The target was an EAL domain-containing protein from Gammaproteobacteria.

Target sequence: MFAPSLEEACATLAKWSLESEKQHLSIAVNISVVQFSKDNFVQTVLNALKTSGANPQLLKLEITETLLANNIPDVKAKMKELQQHGVTFSIDDFGTGYSSLSYLKQLPINQLKIDQGFVRDIINSSNDRAIAQAVITLADSMELQVIAEGVETEAQRALLQSMGCHTYQGYLYGKPCRIEELHF

Starting minibinder sequence: MSIAEEMIEAIKEFLENEDLPPERKRKVLKAMIILVLYQLRKELEELKNDEEFREKYEKFKEKMETSDNEIEIFDAFAEMMEVFLRRNQ

Structure prediction before any mutation:
């Protein structure tokens, strides 16, 4: 199953805000280069939050590192405006695009994500383990949060912890599928 | 400038501008290199039988494993990537 649309995510956040067991939960939305690049992107996000009543602090926008390399001033301005309303940003697939540490430090990002493809085989693949360690090392040097996606076993979690990753997503902590099927 | 050239320049900027203890600087350098190689893995695989590339790759691999000097590691990486860039123009 894929990540929800912006409107679906905001509707679900608003629904969860009325449920005491779910009111603290956040939702991540993948944003494509095409969506982000539109002149009205910021207004589109703010309108979705306003119309739904969702708490902006629980909305997380996931963008790729490649998007960050294009039209840097525009990207920074849009990210800063949404951050002022409480929206947070996460970089997906970190290490697959162009970035310098000094450039990334200028951006209002909060988190880097270790892709589930590396986590899946982290116990048995020295290559996947090396890549995961590289992301963890870079996140630490930039003082960003690092989160591992697709953590399905305690063995994976324990290894990631020993490598310096202390936040996890996946089957142990709620399997991503459709929004209505999430369990916490 | 190509995506690969931008990635290489980002690593060079890190080496020139960051004030870190040498051991930490080497760890971050190696992390950056690993991620660049991962991004370019398909194009790099196409060069596995290229004699000049294999020679530089083996030198690079040795420096990654054995060198305490971040400049030596980066220089070996850059020499290997210079071959890569020439083959992919």
């Amino acid at each position: 199953m894929f990540a929800p649309s912006l409107e679906e995510a905001c509707a679900t956040l608003a629904k969860w805000s009325l449920e005491s067991e779910k009111q603290h939960l956040s939702i991540a939305v993948n944003i494509s280069v095409v969506q982000f690049s539109k002149d009205n992107f910021v207004q589109t996000v703010l309108n979705a939050l306003k119309t739904s009543g969702a708490n902006p602090q629980l909305l997380k926008l996931e963008i790729t590192e490649t998007l960050l390399a294009n039209n840097i001033p525009d990207v920074k301005a849009k990210m800063k405006e949404l951050q002022q309303h409480g929206v947070t940003f996460s970089i997906d697939d970190f290490g697959t695009g162009y970035s310098s540490l000094s450039y990334l430090k200028q951006l209002p990002i909060n988190q880097l994500k270790i892709d589930q493809g590396f986590v899946r085989d982290i116990i048995n693949s020295s290559n996947d383990r090396a890549i995961a360690q590289a992301v963890i090392t870079l996140a630490d040097s930039m003082e960003l949060q690092v989160i591992a996606e697709g953590v399905e076993t305690e063995a994976q979690r324990a290894l990631l912890q020993s490598m310096g990753c202390h936040t996890y997503q996946g089957y142990l902590y709620g399997k991503p599928c459709r929004i209505e099927e999430l369990h916490f | 400038m190509s995506i690969a050239e931008e990635m290489i320049e980002a690593i060079k900027e890190f080496l020139e501008n960051e004030d870190l203890p040498p051991e930490r600087k080497r760890k971050v350098l190696k992390a950056m290199i690993i991620l660049v190689l991962y991004q370019l893995r398909k194009e790099l695989e196409e060069l596995k039988n290229d004699e000049e590339f294999r020679e530089k790759y083996e030198k690079f691999k040795e420096k990654m494993e054995t060198s305490d000097n971040e400049i030596e590691i980066f220089d070996a990486f850059a020499e290997m990537m210079e071959v890569f860039l020439r083959r992919n123009q």

All structures and binding changes described here were computed predictions, not measurements.

## Round 1: R24F and Q39E

The R24F/Q39E variant was predicted to bind less strongly than the starting design, which served as the baseline. On binder helix 2, R24 had formed a salt bridge with target D140, and Q39 had grazed target T96 and G97. The variant could not be placed reliably, so the loss of that charge pair was only a possible cause.

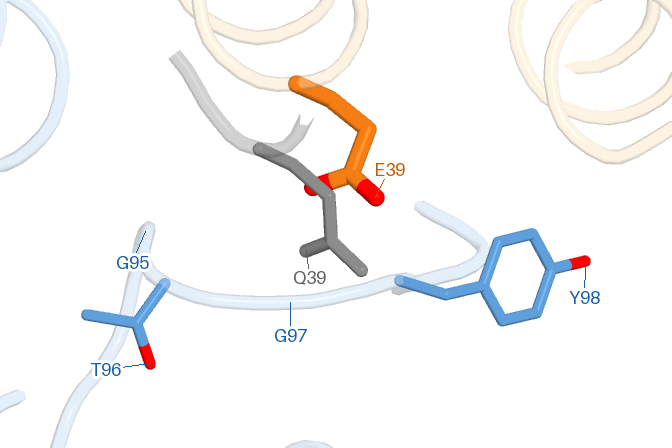
Q39E beside target G95, T96, G97 and Y98, with the old side chain gray, the new one orange and target residues blue. Each close-up shows one of several predicted models, with close polar atoms joined by dashes; the text counts only contacts that most of the models share.

## Round 2: E6V and K27F

E6V with K27F appeared to hurt predicted binding badly. E6, on binder helix 1, had lacked a steady partner, while K27, on helix 2, had just brushed target T137. No dependable complex emerged, and those sparse contacts did not explain the drop.

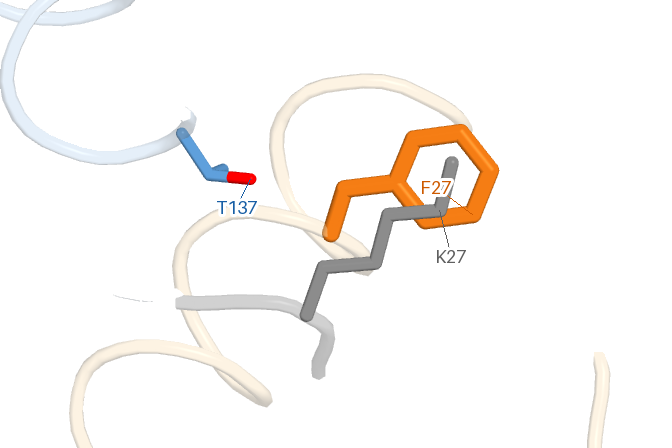
K27F beside target T137.

## Round 3: E46K

Carrying E46K, the binder formed a modelled interaction that roughly matched the baseline's, and the edit was not kept. Neither side chain at this helix 2 position engaged the target, which probably made the charge reversal harmless.

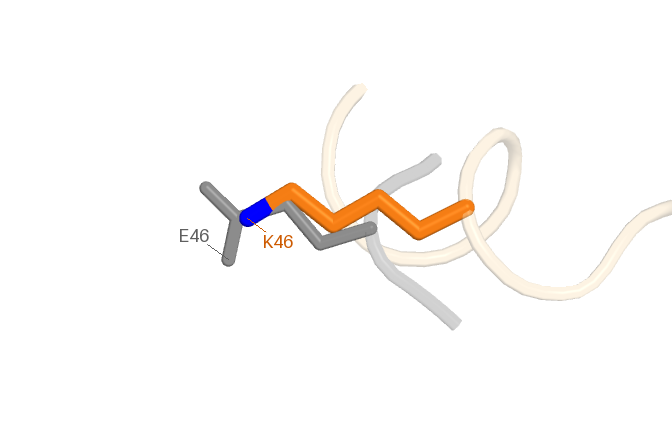
E46K, with no target residue near enough to draw.

## Round 4: L35R

The L35R variant was expected to bind more weakly than the baseline. On helix 2, leucine had rested against target F94, A134 and L138. Arginine kept L138, formed a salt bridge with target E65 and hydrogen-bonded to the target backbone at G97 and S99. These bonds apparently did not repay the cost of bringing a charge into a nonpolar patch.

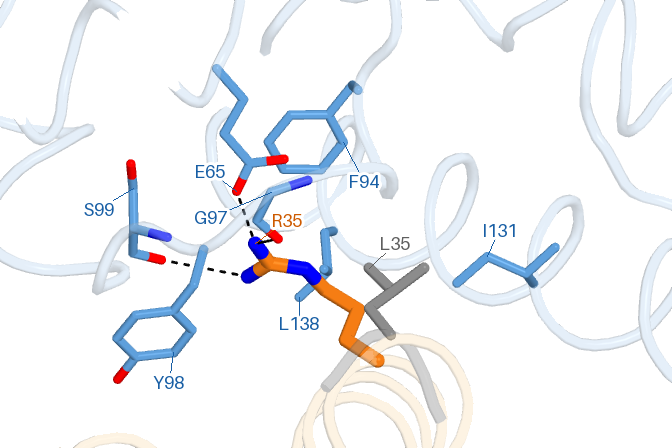
L35R among target E65, F94, G97, S99 and L138.

## Round 5: E6K and Q39M

Under E6K and Q39M, computed binding was worse. Binder K6 gained packing and a backbone hydrogen bond with target Y98, and binder M39 settled against target G97. However, binder L35 lost target L138, a hydrophobic contact that may have outweighed the gains.

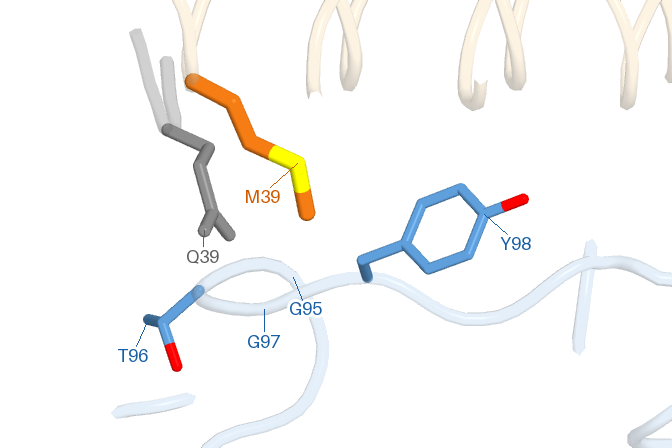
Q39M near target G95, T96, G97 and Y98.

## Round 6: A10V

The A10V variant seemed, in prediction, to bind about as strongly as the baseline and was set aside. On helix 1, valine exchanged alanine's contact with target S100 for L101 and S102. Binder V28 gained target S141, but binder E18 lost its salt bridge to target K105 and binder A31 lost target L138. The changes plausibly cancelled out.

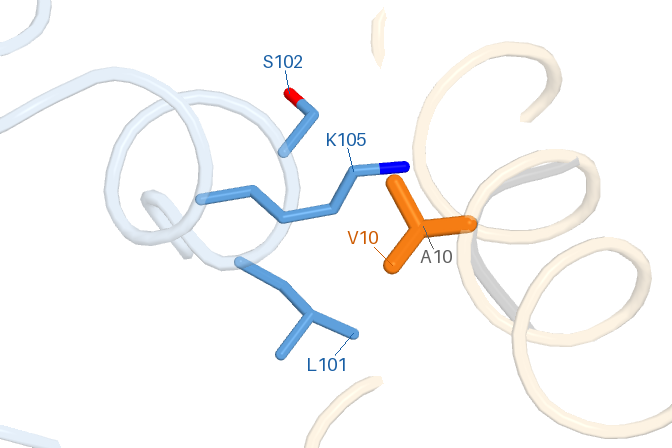
A10V near target L101, S102 and K105, with the old binder laid onto the new pose.

## Round 7: A10G and Y38L

A10G with Y38L appeared to hurt modelled binding. Glycine gave up target S100, while leucine on helix 2 kept tyrosine's partners, target F118 and I131, and added G95. Binder A31 and L35 both lost target L138. Either a glycine-loosened helix or the missing aromatic ring could have been responsible.

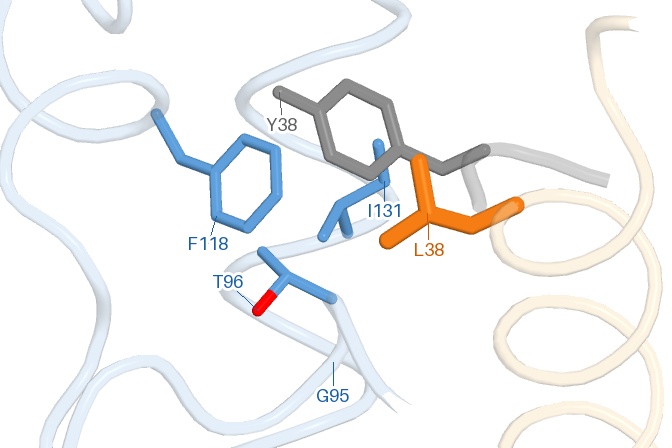
Y38L among target G95, T96, F118 and I131.

## Round 8: A10V and Q39S

With A10V and Q39S, the predicted interaction was about equal to that of the baseline, which stayed in place. Valine again met target L101 and S102, serine skimmed target G97, and binder A31 and L35 lost target L138. Compared with A10V alone, shortening Q39 seemed to matter little.

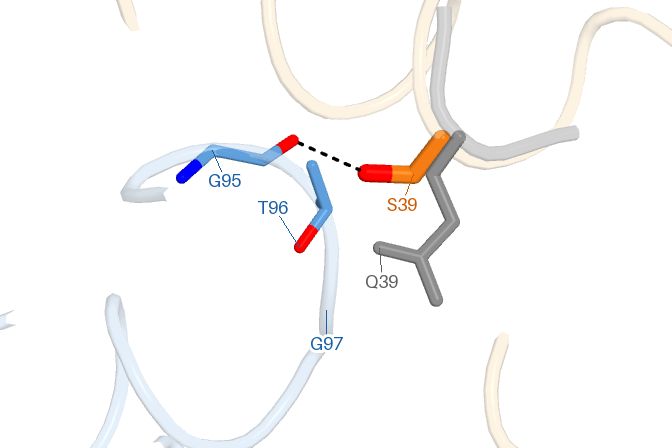
Q39S near target G95, T96 and G97.

## Round 9: A10V, K27E and A78D

The A10V/K27E/A78D variant was expected to bind more strongly, and it became the baseline. Binder V10 lay against target S102, E27 met target T137 more fully than lysine had, and position 78, on binder helix 4, remained without a partner. Binder V28 gained target S141, while A31 and I34 lost target L138 and I131, respectively. Since A10V alone had been neutral, the gain presumably required one or both of the other edits.

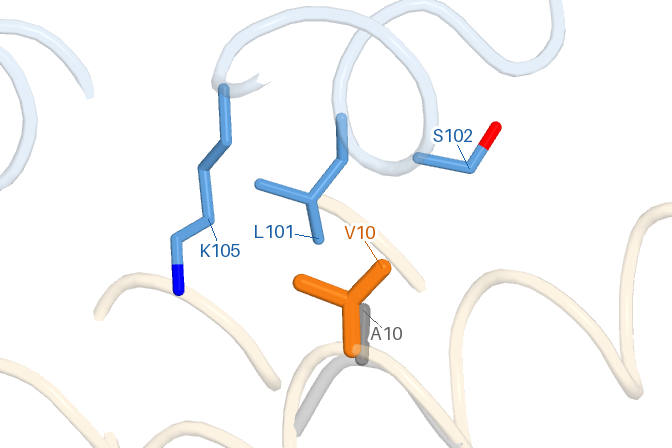
A10V beside target L101, S102 and K105, with the old binder superimposed on the new pose.

## Round 10: I3P and R26A

Under I3P and R26A, predicted binding was better, and both edits joined the baseline. Binder I3 had only grazed target S99, whereas P3 sat against target Y98, and binder I34 regained target I131. Proline suits both a helix's first turn and an aromatic neighbor. Position 26, on binder helix 2, made no steady contact before or after, though an indirect contribution remained possible.

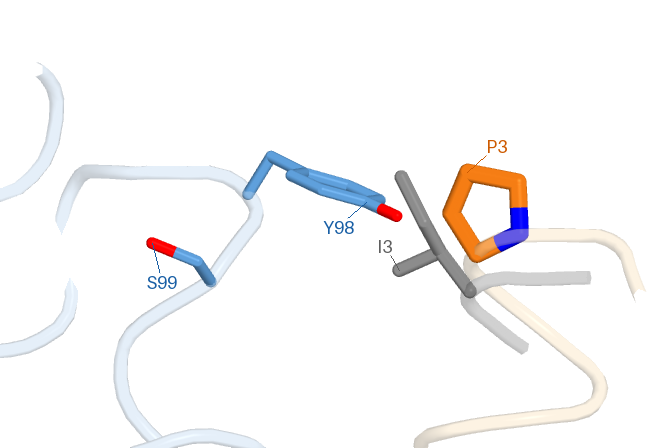
I3P beside target Y98 and S99.

## Round 11: E6N and R41L

The E6N/R41L variant was predicted to bind less strongly than the baseline. Asparagine lost glutamate's faint contact with target S102, and position 41, on binder helix 2, engaged the target in neither form. The contacts offered no clear explanation.

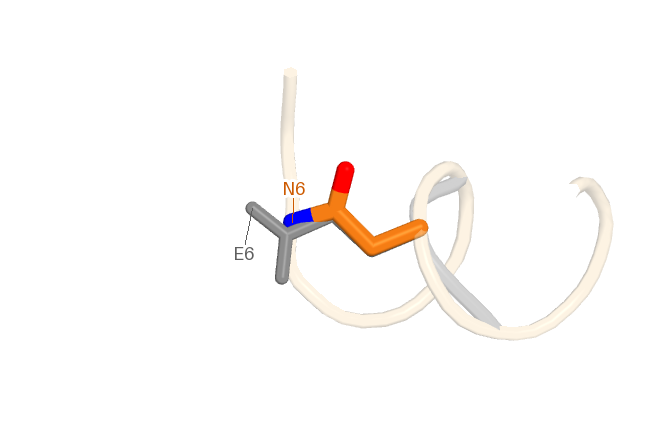
E6N, with the old binder laid onto the new pose and no target residue close enough to draw.

## Round 12: P3Y, V10T and L35M

Together, P3Y, V10T and L35M seemed to hurt computed binding. Tyrosine kept target Y98, and methionine spread across target G95, I131, A134 and V135. Binder M7 and A31 also gained target S100 and L138, respectively. Threonine, however, only skimmed target S100 to S102, where valine had by then fitted against L101 and S102. That loosening may have been costly, but it was not tested alone.

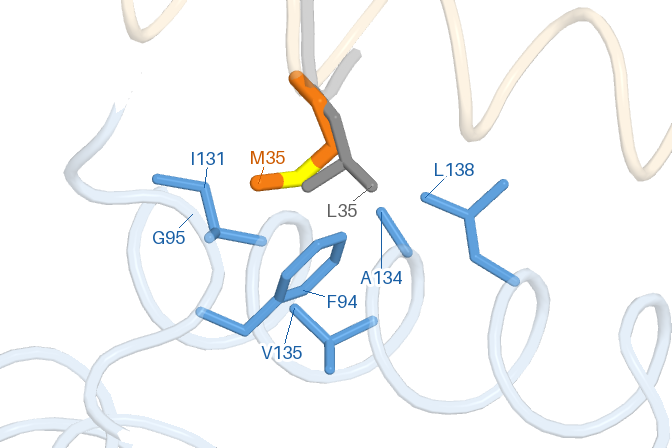
L35M among target F94, G95, I131, A134, V135 and L138.

## Round 13: E27Y

Carrying E27Y, the binder formed a far weaker modelled interaction than the baseline. Both side chains lay against target T137, so contacts alone did not account for it. Together with the round involving K27F, the result suggested that aromatic bulk suited this position poorly.

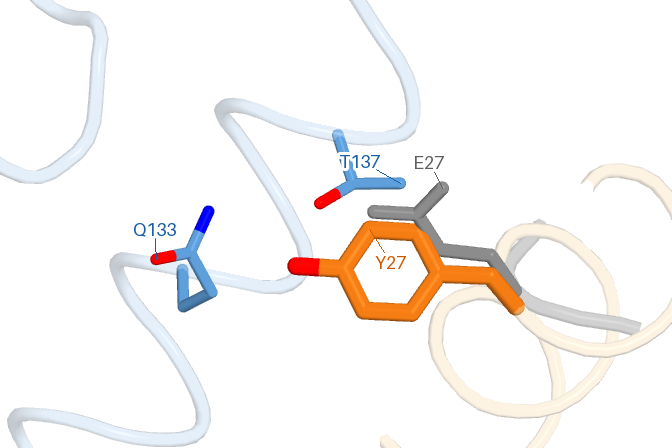
E27Y beside target Q133 and T137.

## Round 14: V28H

The V28H variant was expected to show weaker binding than the baseline. On helix 2, histidine kept valine's contact with target S141, added a hydrogen bond to it and reached target L138, as did binder A31. Accommodating a larger, polar ring may have cost more than these contacts returned.

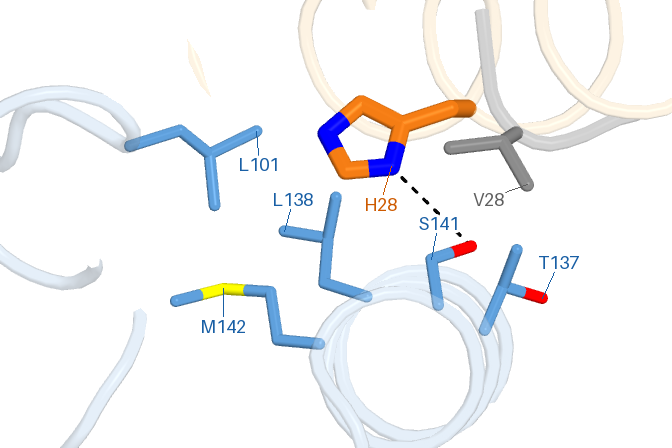
V28H among target L101, T137, L138, S141 and M142.

## Round 15: Q39S and N69D

Under Q39S and N69D, predicted binding was essentially unaffected, and neither edit was kept. In this baseline, binder Q39 hydrogen-bonded to the backbone of target G97 and leaned on G97 and Y98. Serine preserved the bond and the Y98 contact, which probably sufficed. Position 69, in a binder loop, had no steady target partner either way.

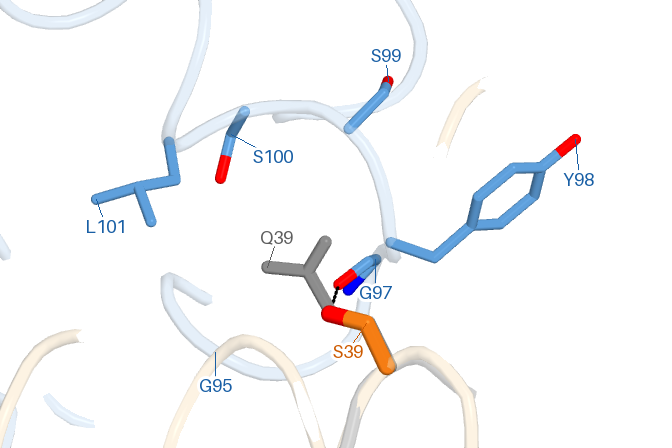
Q39S near target G97, Y98 and S99.

## Round 16: P3M and A31L

The P3M/A31L variant seemed, in prediction, to bind far less strongly than the baseline. Binder P3 had rested on target Y98, and A31, on helix 2, against target A134 and T137. The variant had no reliable placement, but leucine may have been too large to fit between the two helices.

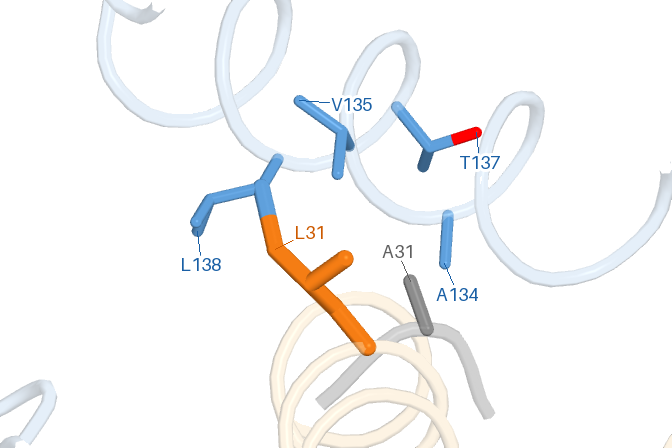
A31L facing target A134, V135, T137 and L138.

## Round 17: E27N, A31I and R41Q

E27N, A31I and R41Q together appeared to hurt modelled binding severely. Binder E27 and A31 had shared target T137, with A31 also meeting A134, while R41 had no steady partner. Again no trustworthy complex emerged after A31 was enlarged, which supported crowding as a cause without isolating it.

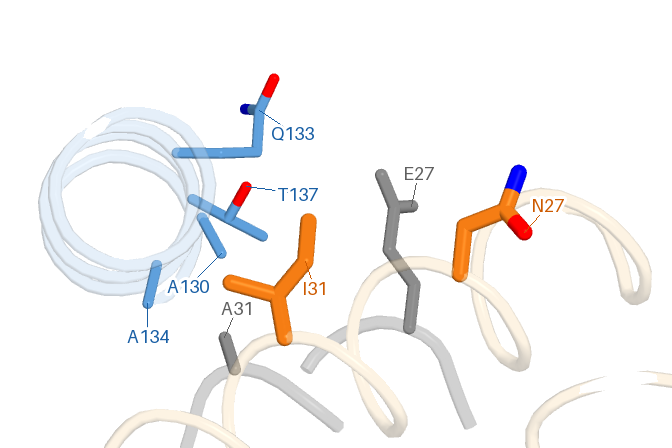
A31I and E27N near target A130, Q133, A134 and T137.

## Round 18: M7D

Carrying M7D, the binder formed a stronger predicted interaction than the baseline, and the edit was kept. On helix 1, methionine had only brushed target Y98 and S102. Aspartate nestled against target S100 and L101, hydrogen-bonding to S100 and to the backbone of L101 and S102. Those two residues began a target helix, so the carboxylate probably capped its exposed amide groups.

Binder I11 and M32 also gained target L101 and L138, respectively, and binder E13 formed a salt bridge with target K105. Binder Q39 let go of target G97.

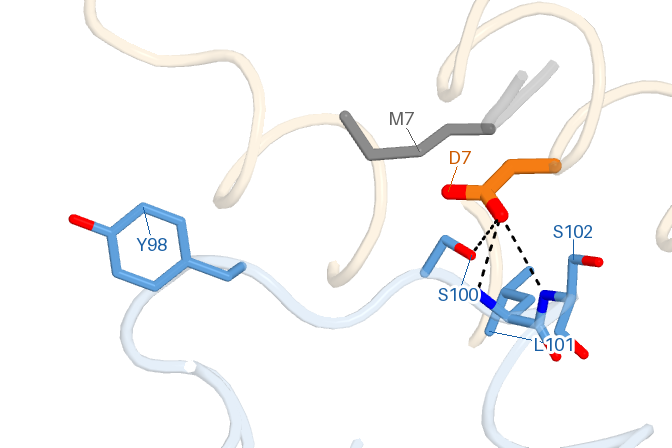
M7D beside target Y98, S100, L101 and S102.

## What the predictions favored

The best design carried I3P, M7D, A10V, R26A, K27E and A78D. It was predicted to bind far better than the start, with a confidently modelled interface.

Final sequence: MSPAEEDIEVIKEFLENEDLPPERKAEVLKAMIILVLYQLRKELEELKNDEEFREKYEKFKEKMETSDNEIEIFDAFDEMMEVFLRRNQ

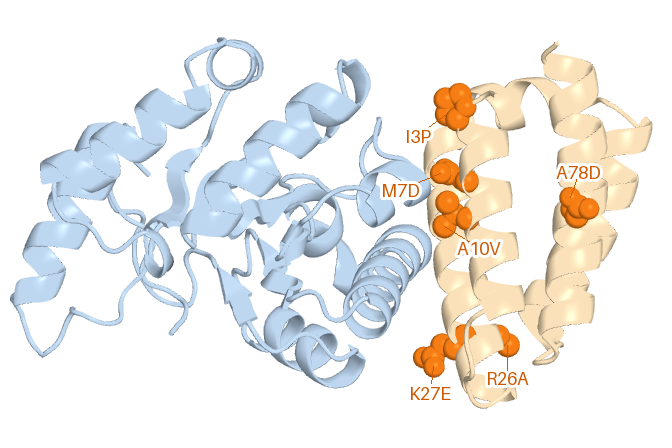
The whole final complex, with the target pale blue, the binder pale orange and side chains that differ from the start as orange spheres.

The predictions favored a largely nonpolar face on binder helix 2. There, V28, a small A31, M32, I34 and L35 lined the target helix from I131 to S141, while binder Y38 reached target G95, F118 and I131. Hydrophobic binder residues V10, I11, M32 and V36 gathered around target L101.

Polar side chains suited the edges. Aspartate at binder position 7 gave the only gain traced to a single edit, binder E13 and R24 paired with target K105 and D140, and binder E27 lay on target T137. Either glutamine or serine served at binder position 39, beside the target loop.

The predictions disfavored arginine at binder position 35, histidine at 28, aromatic rings at 27 and, judging only from combined edits, larger side chains at 31. Extra hydrogen bonds did not rescue bulky polar groups on the nonpolar face, whereas a short acidic side chain at the start of a target helix improved predicted binding.